# Reading a nanobody interface on a GIY-YIG nuclease

The starting design was a 124-residue nanobody, modelled against a GIY-YIG nuclease family protein from Pseudomonadota.

Target sequence: MPSGTYYVYILASGLYGTLYIGVTNNVRTRVEQHRAGRGSIFVKQYGVTRLVHVEEFASSLEAIAREKQLKNWRRDWKIRLIEEANPDWSDLSHLL

Starting nanobody: QVQLQESGGGLVQAGGSLRLSCTTSGRISNLGTMSWFRQAPGEEREFVGAIGLSDGSTYYADSVKGRFTISRDNAKNTFYLQMNSLKTEDTAVYYCAASRFFSRESRRVLLHYWGQGTQVTVSS

Structure prediction before any mutation:
């Protein structure tokens, strides 16, 4: 059974900005698609392109479950999650 | 825990060259890339270039392509930024940065680390 690496990620429009949650098997490529307007209509409409949080999974099932969980979270819970690892809301896209 | 320290900054005339070093301490085995950034006064931090730790691949910002080269000394956990054909626009504090996935509460979360920076000043 081939195994791969899967990522759940959060994009932000800026500090304390609008958040977008996604799942992918190649986070660098997906972020570039969003920036080019080829990703989500929501991301394109609101300019939500700063990569502020990434989680790694060995299983797509676990990653998809986490994505669904985070999409149901309150905004302040998502902000606390981001700030635990990335208090500056730095763009992580060039650190992958 | 990863700690990063830059060195090698200084004053150089336009057209000159300078080599910066980034020395890592702590465990780096799970790092994905080592990256260089720079920040000029009053500006946001700007990506300069990166080297992938598993495959050694490099990529650079358009503003420095062909002039800057990133390399690694595996024996000493040191990374270099060779800067050639320097321009006054390259004046900035240069930072190295790294990231790793860290297990916390059964999740692997990307953490990032920055050095304190080294000043590069290019005079005309």
């Amino acid at each position: 059974m081939p195994s791969g690496t899967y990522y759940v990620y959060i994009l932000a429009s800026g500090l304390y900005g609008t958040l977008y949650i996604g799942v992918t098997n190649n986070v660098r490529t997906r972020v570039e698609q969003h920036r080019a307007g080829r990703g989500s209509i929501f991301v394109k409409q609101y300019g939500v392109t700063r990569l502020v949080h990434v989680e790694e999974f060995a299983s797509s099932l676990e990653a998809i479950a986490r994505e669904k969980q985070l999409k149901n979270w309150r905004r302040d819970w998502k902000i606390r999650l981001i700030e635990e690892a990335n208090p500056d809301w730095s763009d992580l896209s060039h650190l992958l | 825990q990863v700690q990063l320290q830059e060195s090698g900054g200084g004053l150089v005339q336009a057209g000159g060259s300078l080599r910066l070093s980034c020395t890592t301490s702590g465990r780096i085995s799970n790092l994905g890339t080592m990256s260089w950034f720079r920040q000029a006064p009053g500006e946001e931090r700007e990506f300069v270039g990166a080297i992938g730790l598993s495959d050694g691949s490099t990529y650079y910002a358009d503003s420095v392509k062909g002039r800057f080269t990133i390399s690694r000394d595996n024996a000493k956990n040191t990374f270099y930024l060779q800067m050639n054909s320097l321009k006054t626009e390259d004046t900035a504090v240069y930072y190295c940065a790294a990231s790793r996935f860290f297990s916390r509460e059964s999740r692997r979360v990307l953490l990032h680390y920055w050095g304190q920076g080294t000043q590069v000043t290019v005079s005309s």

Residues are numbered sequentially along each chain, not by an antibody scheme. All structures here were predicted, and all binding outcomes were computed from them rather than measured.

The nanobody's CDR3 loop lay along a target strand, where binder Arg108 and Leu110 made backbone hydrogen bonds with target Glu56 and Val54, respectively. Binder Arg107 and Arg108 added salt bridges to target Glu55 and Glu56. Nearby, the target's C-terminal tail of His94, Leu95 and Leu96 rested against the nanobody's framework and loops, its backbone hydrogen-bonded to binder Thr33, Ser35 and Ser99.

Each round made one mutation in the best design so far, the incumbent, and was judged against it.

## CDR2 and CDR1

The first round changed glycine 52 to arginine in CDR2, and the binder was predicted to grip the target more tightly than the starting design did. Glycine had made no consistent contact. The arginine sat near target Arg28, another positive charge, and binder Leu110 lost its packing against target Leu96. These contacts do not explain the gain, but Arg52 was carried forward.

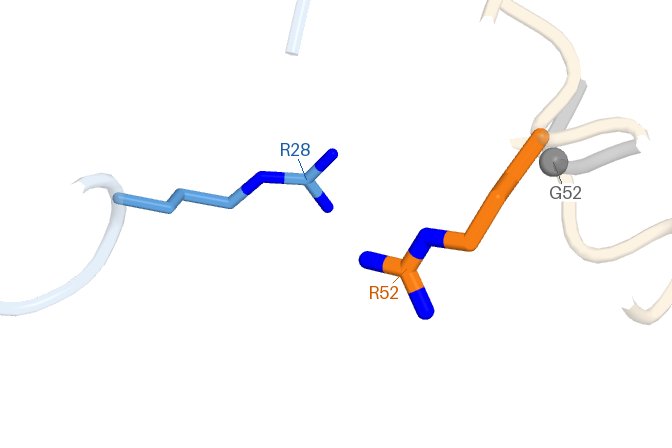
Glycine 52 to arginine beside target Arg28, with the old residue in gray, the new side chain in orange and the target in blue. Throughout, dashed lines are the polar contacts of just the one model drawn; some don't hold up in repeat predictions, and the text doesn't count them.

Next came serine 35 to tryptophan in CDR1, and its computed effect on binding was strongly unfavorable. Serine had hydrogen-bonded to the backbone of target His94, whereas the variant could not be placed reliably on the target. A bulky indole probably cannot fit where a small hydroxyl approached the tail so closely.

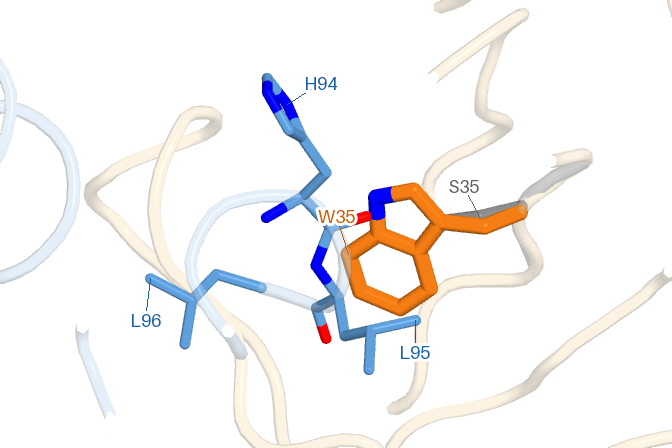
Serine 35 to tryptophan, overlaid on the earlier pose, with target His94, Leu95 and Leu96.

## CDR3 between the strand and the tail

Arginine 108 to asparagine was flagged as a large predicted loss of affinity. The backbone hydrogen bond to target Glu56 survived, and asparagine touched target Phe57, but the salt bridge was gone. The nanobody also moved, costing binder Thr33 and Phe37 packing contacts with the tail. The charge pair may have helped hold the whole binder in position.

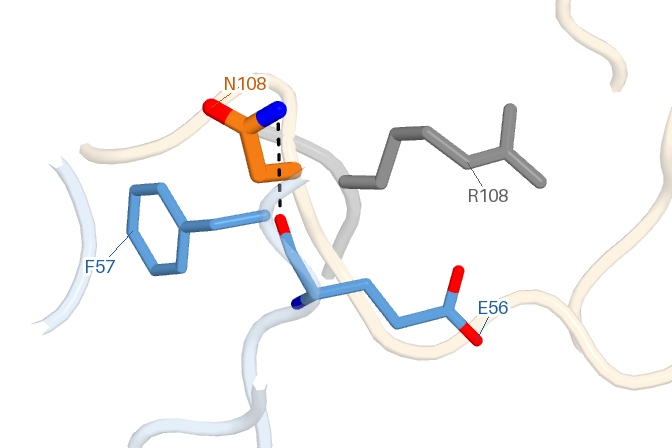
Arginine 108 to asparagine, with target Glu56 and Phe57.

When serine 99 was changed to leucine, the prediction was much looser binding. Both residues packed against target Leu95, but only serine hydrogen-bonded to its backbone. Binder Ser35 also lost its bond to the tail, and Thr33 switched its bond from target Leu96 to Leu95. New contacts, including a salt bridge from binder Arg45 to target Asp88, apparently could not compensate for the disturbed network.

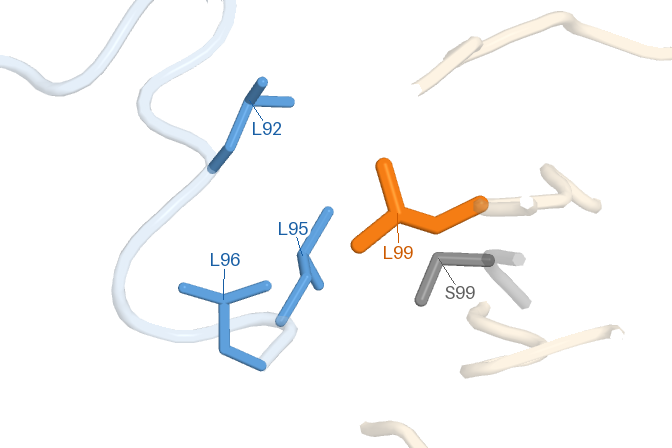
Serine 99 to leucine, with target Leu92, Leu95 and Leu96.

Swapping histidine 112 to alanine left a far weaker predicted binder. In the incumbent, the histidine hydrogen-bonded to target Asn86 and nestled against it, Leu92 and Leu95. With alanine, no dependable binding arrangement emerged. A methyl group presumably could replace neither the ring's polar contact nor its packing surface.

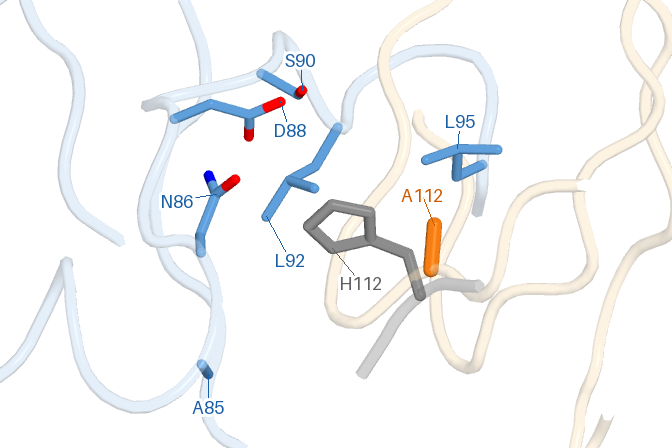
Histidine 112 to alanine, overlaid on the earlier pose, with target residues including Asn86, Leu92 and Leu95.

Once valine 109 was changed to phenylalanine, the modelled grip was much looser than the incumbent's. Valine had only grazed the target, while the ring pressed against target His53, Glu55 and Leu81. Binder Leu110 regained contact with target Leu96, but binder His112 lost its packing on target Asn86. The added bulk may have unsettled its neighbors more than the new contacts were worth.

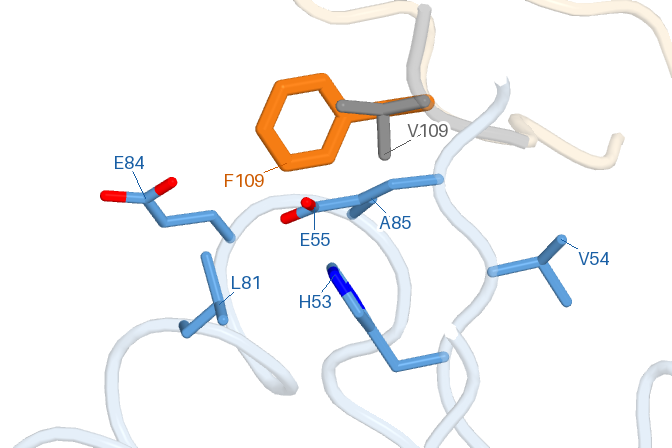
Valine 109 to phenylalanine, with target residues including His53, Glu55 and Leu81.

## Around the C-terminal tail

Threonine 33 to serine, in CDR1, had a strongly unfavorable effect on predicted binding. Threonine had packed against target Leu95 and Leu96 and hydrogen-bonded to the latter's backbone. The serine variant found no convincing placement. Because serine keeps the hydroxyl, the missing methyl group likely mattered, either by touching the leucines or by orienting the hydrogen bond.

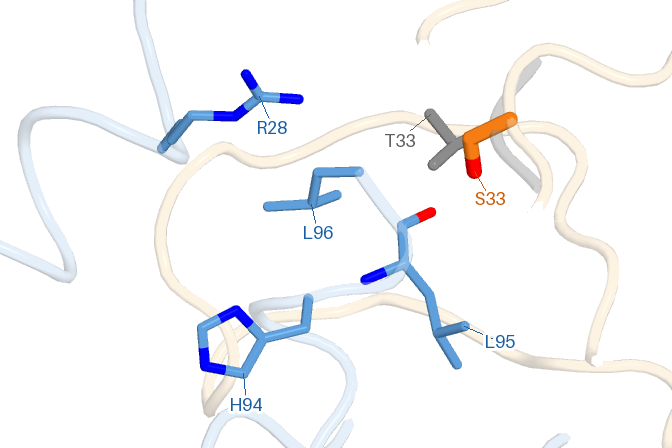
Threonine 33 to serine, overlaid on the earlier pose, with target Arg28, His94, Leu95 and Leu96.

Phenylalanine 101 to tyrosine, in CDR3, registered as a predicted affinity gain. The ring stayed against target Val54 and Glu56 but left Tyr7. Elsewhere, binder Arg52 settled against target Arg28, while binder Thr33 and Phe37 each gave up some tail packing. The new hydroxyl showed no hydrogen bond to the target, so the reason for the gain is unclear. Tyr101 joined Arg52 in the incumbent.

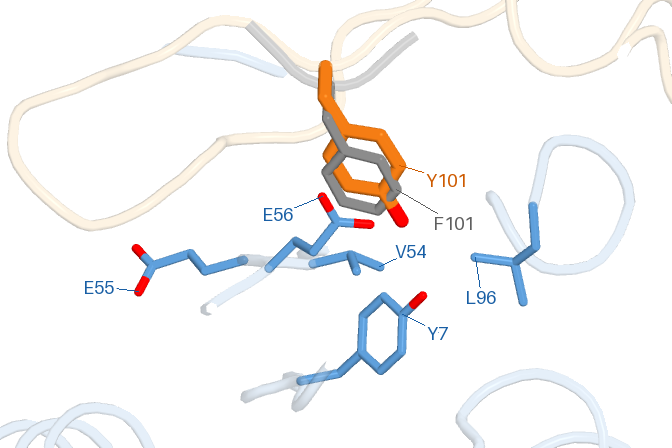
Phenylalanine 101 to tyrosine, with target residues including Tyr7, Val54 and Glu56.

With alanine 97 changed to aspartate at the base of CDR3, modelled binding became much looser. Alanine had just brushed target Leu95. Aspartate packed against it and hydrogen-bonded to target His94, and binder Thr33 gained a bond to the tail. However, binder Ser35 lost its own, and Arg52 came off target Arg28. Partly burying a charge beside a leucine may have been too costly.

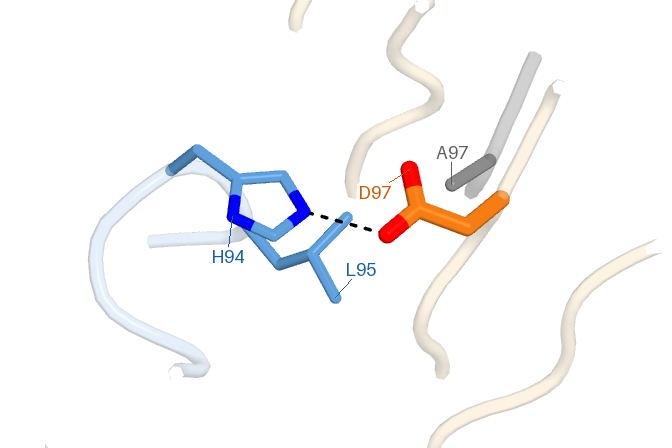
Alanine 97 to aspartate, with target His94 and Leu95.

Switching glycine 32 to asparagine in CDR1 made the nanobody a stronger predicted binder. Glycine had no lasting contact, whereas asparagine hydrogen-bonded to the backbone of target Leu95. The amide seems to have added a hold on the tail without disturbing the existing ones. Asn32 was kept alongside Arg52 and Tyr101.

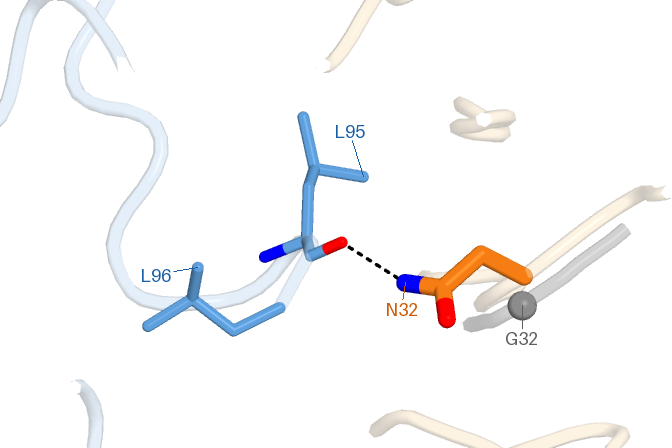
Glycine 32 to asparagine, with target Leu95 and Leu96.

## CDR3 against the strand and helix

After leucine 110 was changed to valine, the binder was expected to hold on far more loosely than the incumbent. Its backbone bond and packing with target Val54 remained, but the shorter side chain touched target Leu96 instead of Leu92. Binder Asn32 and Tyr59 lost hydrogen bonds to the tail and Arg52 lost its packing, although Tyr101 gained a bond to target Glu56. Leucine's longer reach probably helped seat the interface.

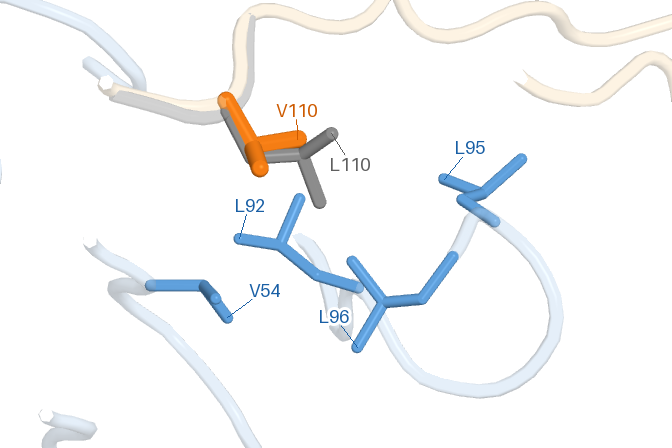
Leucine 110 to valine, with target Val54, Leu92, Leu95 and Leu96.

For arginine 104 to asparagine, the computed effect on binding was about neutral. Arginine had formed a salt bridge with Glu84 on a target helix, while asparagine made no persistent contact. Binder Tyr101 picked up packing against target Val54. Either that compensated or the bridge was worth little, as is common for charge pairs exposed to water. The incumbent kept Arg104.

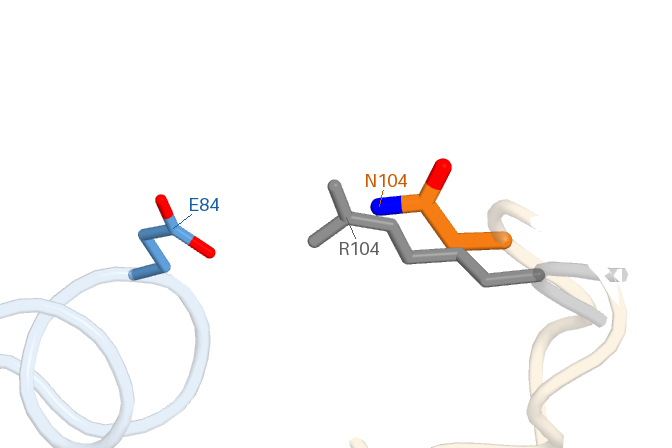
Arginine 104 to asparagine, with target Glu84.

## Back along the tail and strand

Asparagine 32 to phenylalanine came out as a predicted affinity loss. The ring lay against target Leu96, but the hydrogen bond to the Leu95 backbone disappeared. Binder Tyr59 also lost its bond to target His94, and binder Arg52 its packing on target Arg28. Even beside two leucines, a polar contact with the backbone appeared more useful than extra hydrophobic surface.

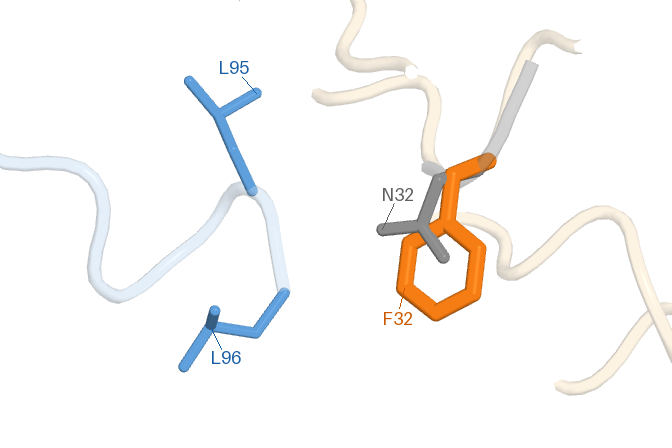
Asparagine 32 to phenylalanine, with target Leu95 and Leu96.

Changing arginine 108 to alanine gave much looser predicted binding. Arginine had engaged target Glu56 through a backbone bond, packing and a salt bridge. Alanine kept none of these and only skimmed target Val54, as the nanobody shifted and its Tyr59 lost the bond to target His94. As with asparagine, the movement suggested that arginine acted as an anchor.

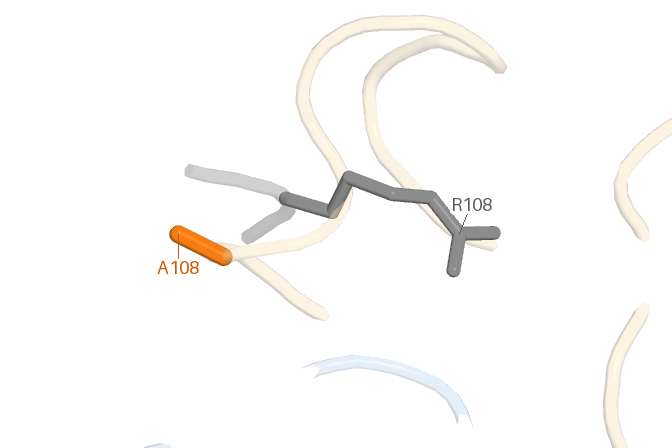
Arginine 108 to alanine, with the old binder overlaid on the new pose and no target residue near enough to draw.

Histidine 112 to alanine, now made in the updated incumbent, again left a far weaker binder in the prediction. The histidine had still been bonding to target Asn86 and touching Leu92 and Leu95, and without it the complex could not be modelled with confidence. Tyr101 and Asn32 evidently had not made it dispensable.

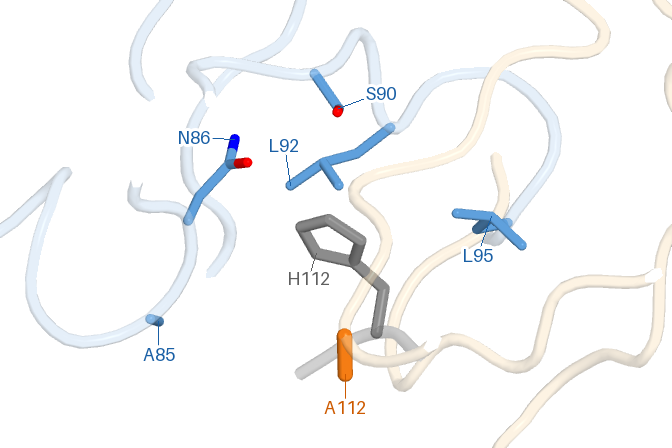
Histidine 112 to alanine, overlaid on the earlier pose, with target Ala85, Asn86, Ser90, Leu92 and Leu95.

Once arginine 108 was mutated to tyrosine, the predicted grip was much looser than the incumbent's. Tyrosine preserved both the backbone bond and the packing with target Glu56, losing only the salt bridge. Together with asparagine and alanine, this pointed to positive charge as the likely requirement here.

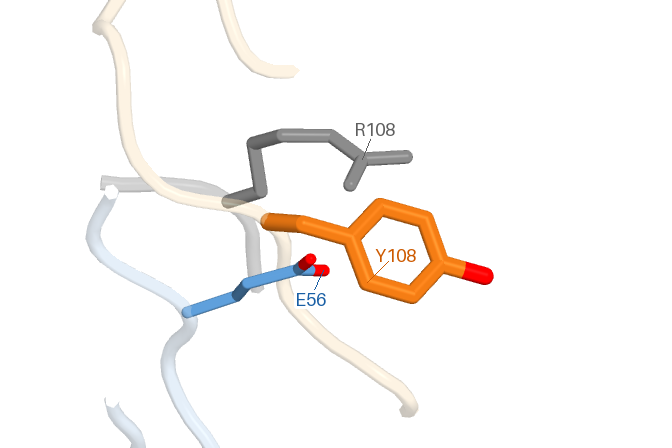
Arginine 108 to tyrosine, with target Glu56.

## The whole interface

The best design in the series carried glycine 32 to asparagine, glycine 52 to arginine and phenylalanine 101 to tyrosine. Its predicted binding ranked far above that of the start, and its interface was modelled with confidence.

Final nanobody: QVQLQESGGGLVQAGGSLRLSCTTSGRISNLNTMSWFRQAPGEEREFVGAIRLSDGSTYYADSVKGRFTISRDNAKNTFYLQMNSLKTEDTAVYYCAASRYFSRESRRVLLHYWGQGTQVTVSS

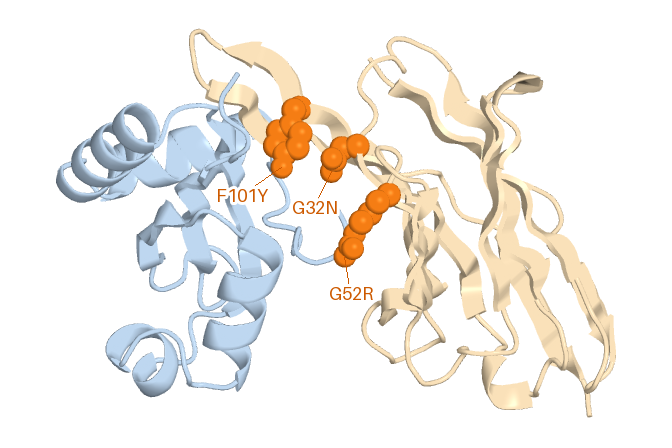
The final complex, with the target in pale blue, the binder in pale orange and the side chains that differ from the start as orange spheres.

At the target's tail, the predictions favor compact polar side chains that can hydrogen-bond to the backbone: binder Asn32, Thr33, Ser35 and Ser99, with threonine preferred over serine at 33. Binder Phe47 and Tyr59 met target His94, while binder His112 supplied a ring that both bonded to target Asn86 and packed against the nearby leucines.

Along the strand, they favor backbone pairing supported by an arginine at binder position 108, facing target Glu56, and a leucine at 110 that reaches target Leu92. Binder Arg52 and Tyr101 are also preferred, though the contacts do not say why. Salt bridges differed in value, since the one to target Glu84 could be lost with little predicted change.

The predictions argue against bulky side chains at binder positions 32, 35, 99 and 109, aspartate at 97, a neutral residue at 108, and trimming 33, 110 or 112. Several of those mutations made new contacts and still fared worse, so an added contact should be weighed against what it disturbs on the tail and strand.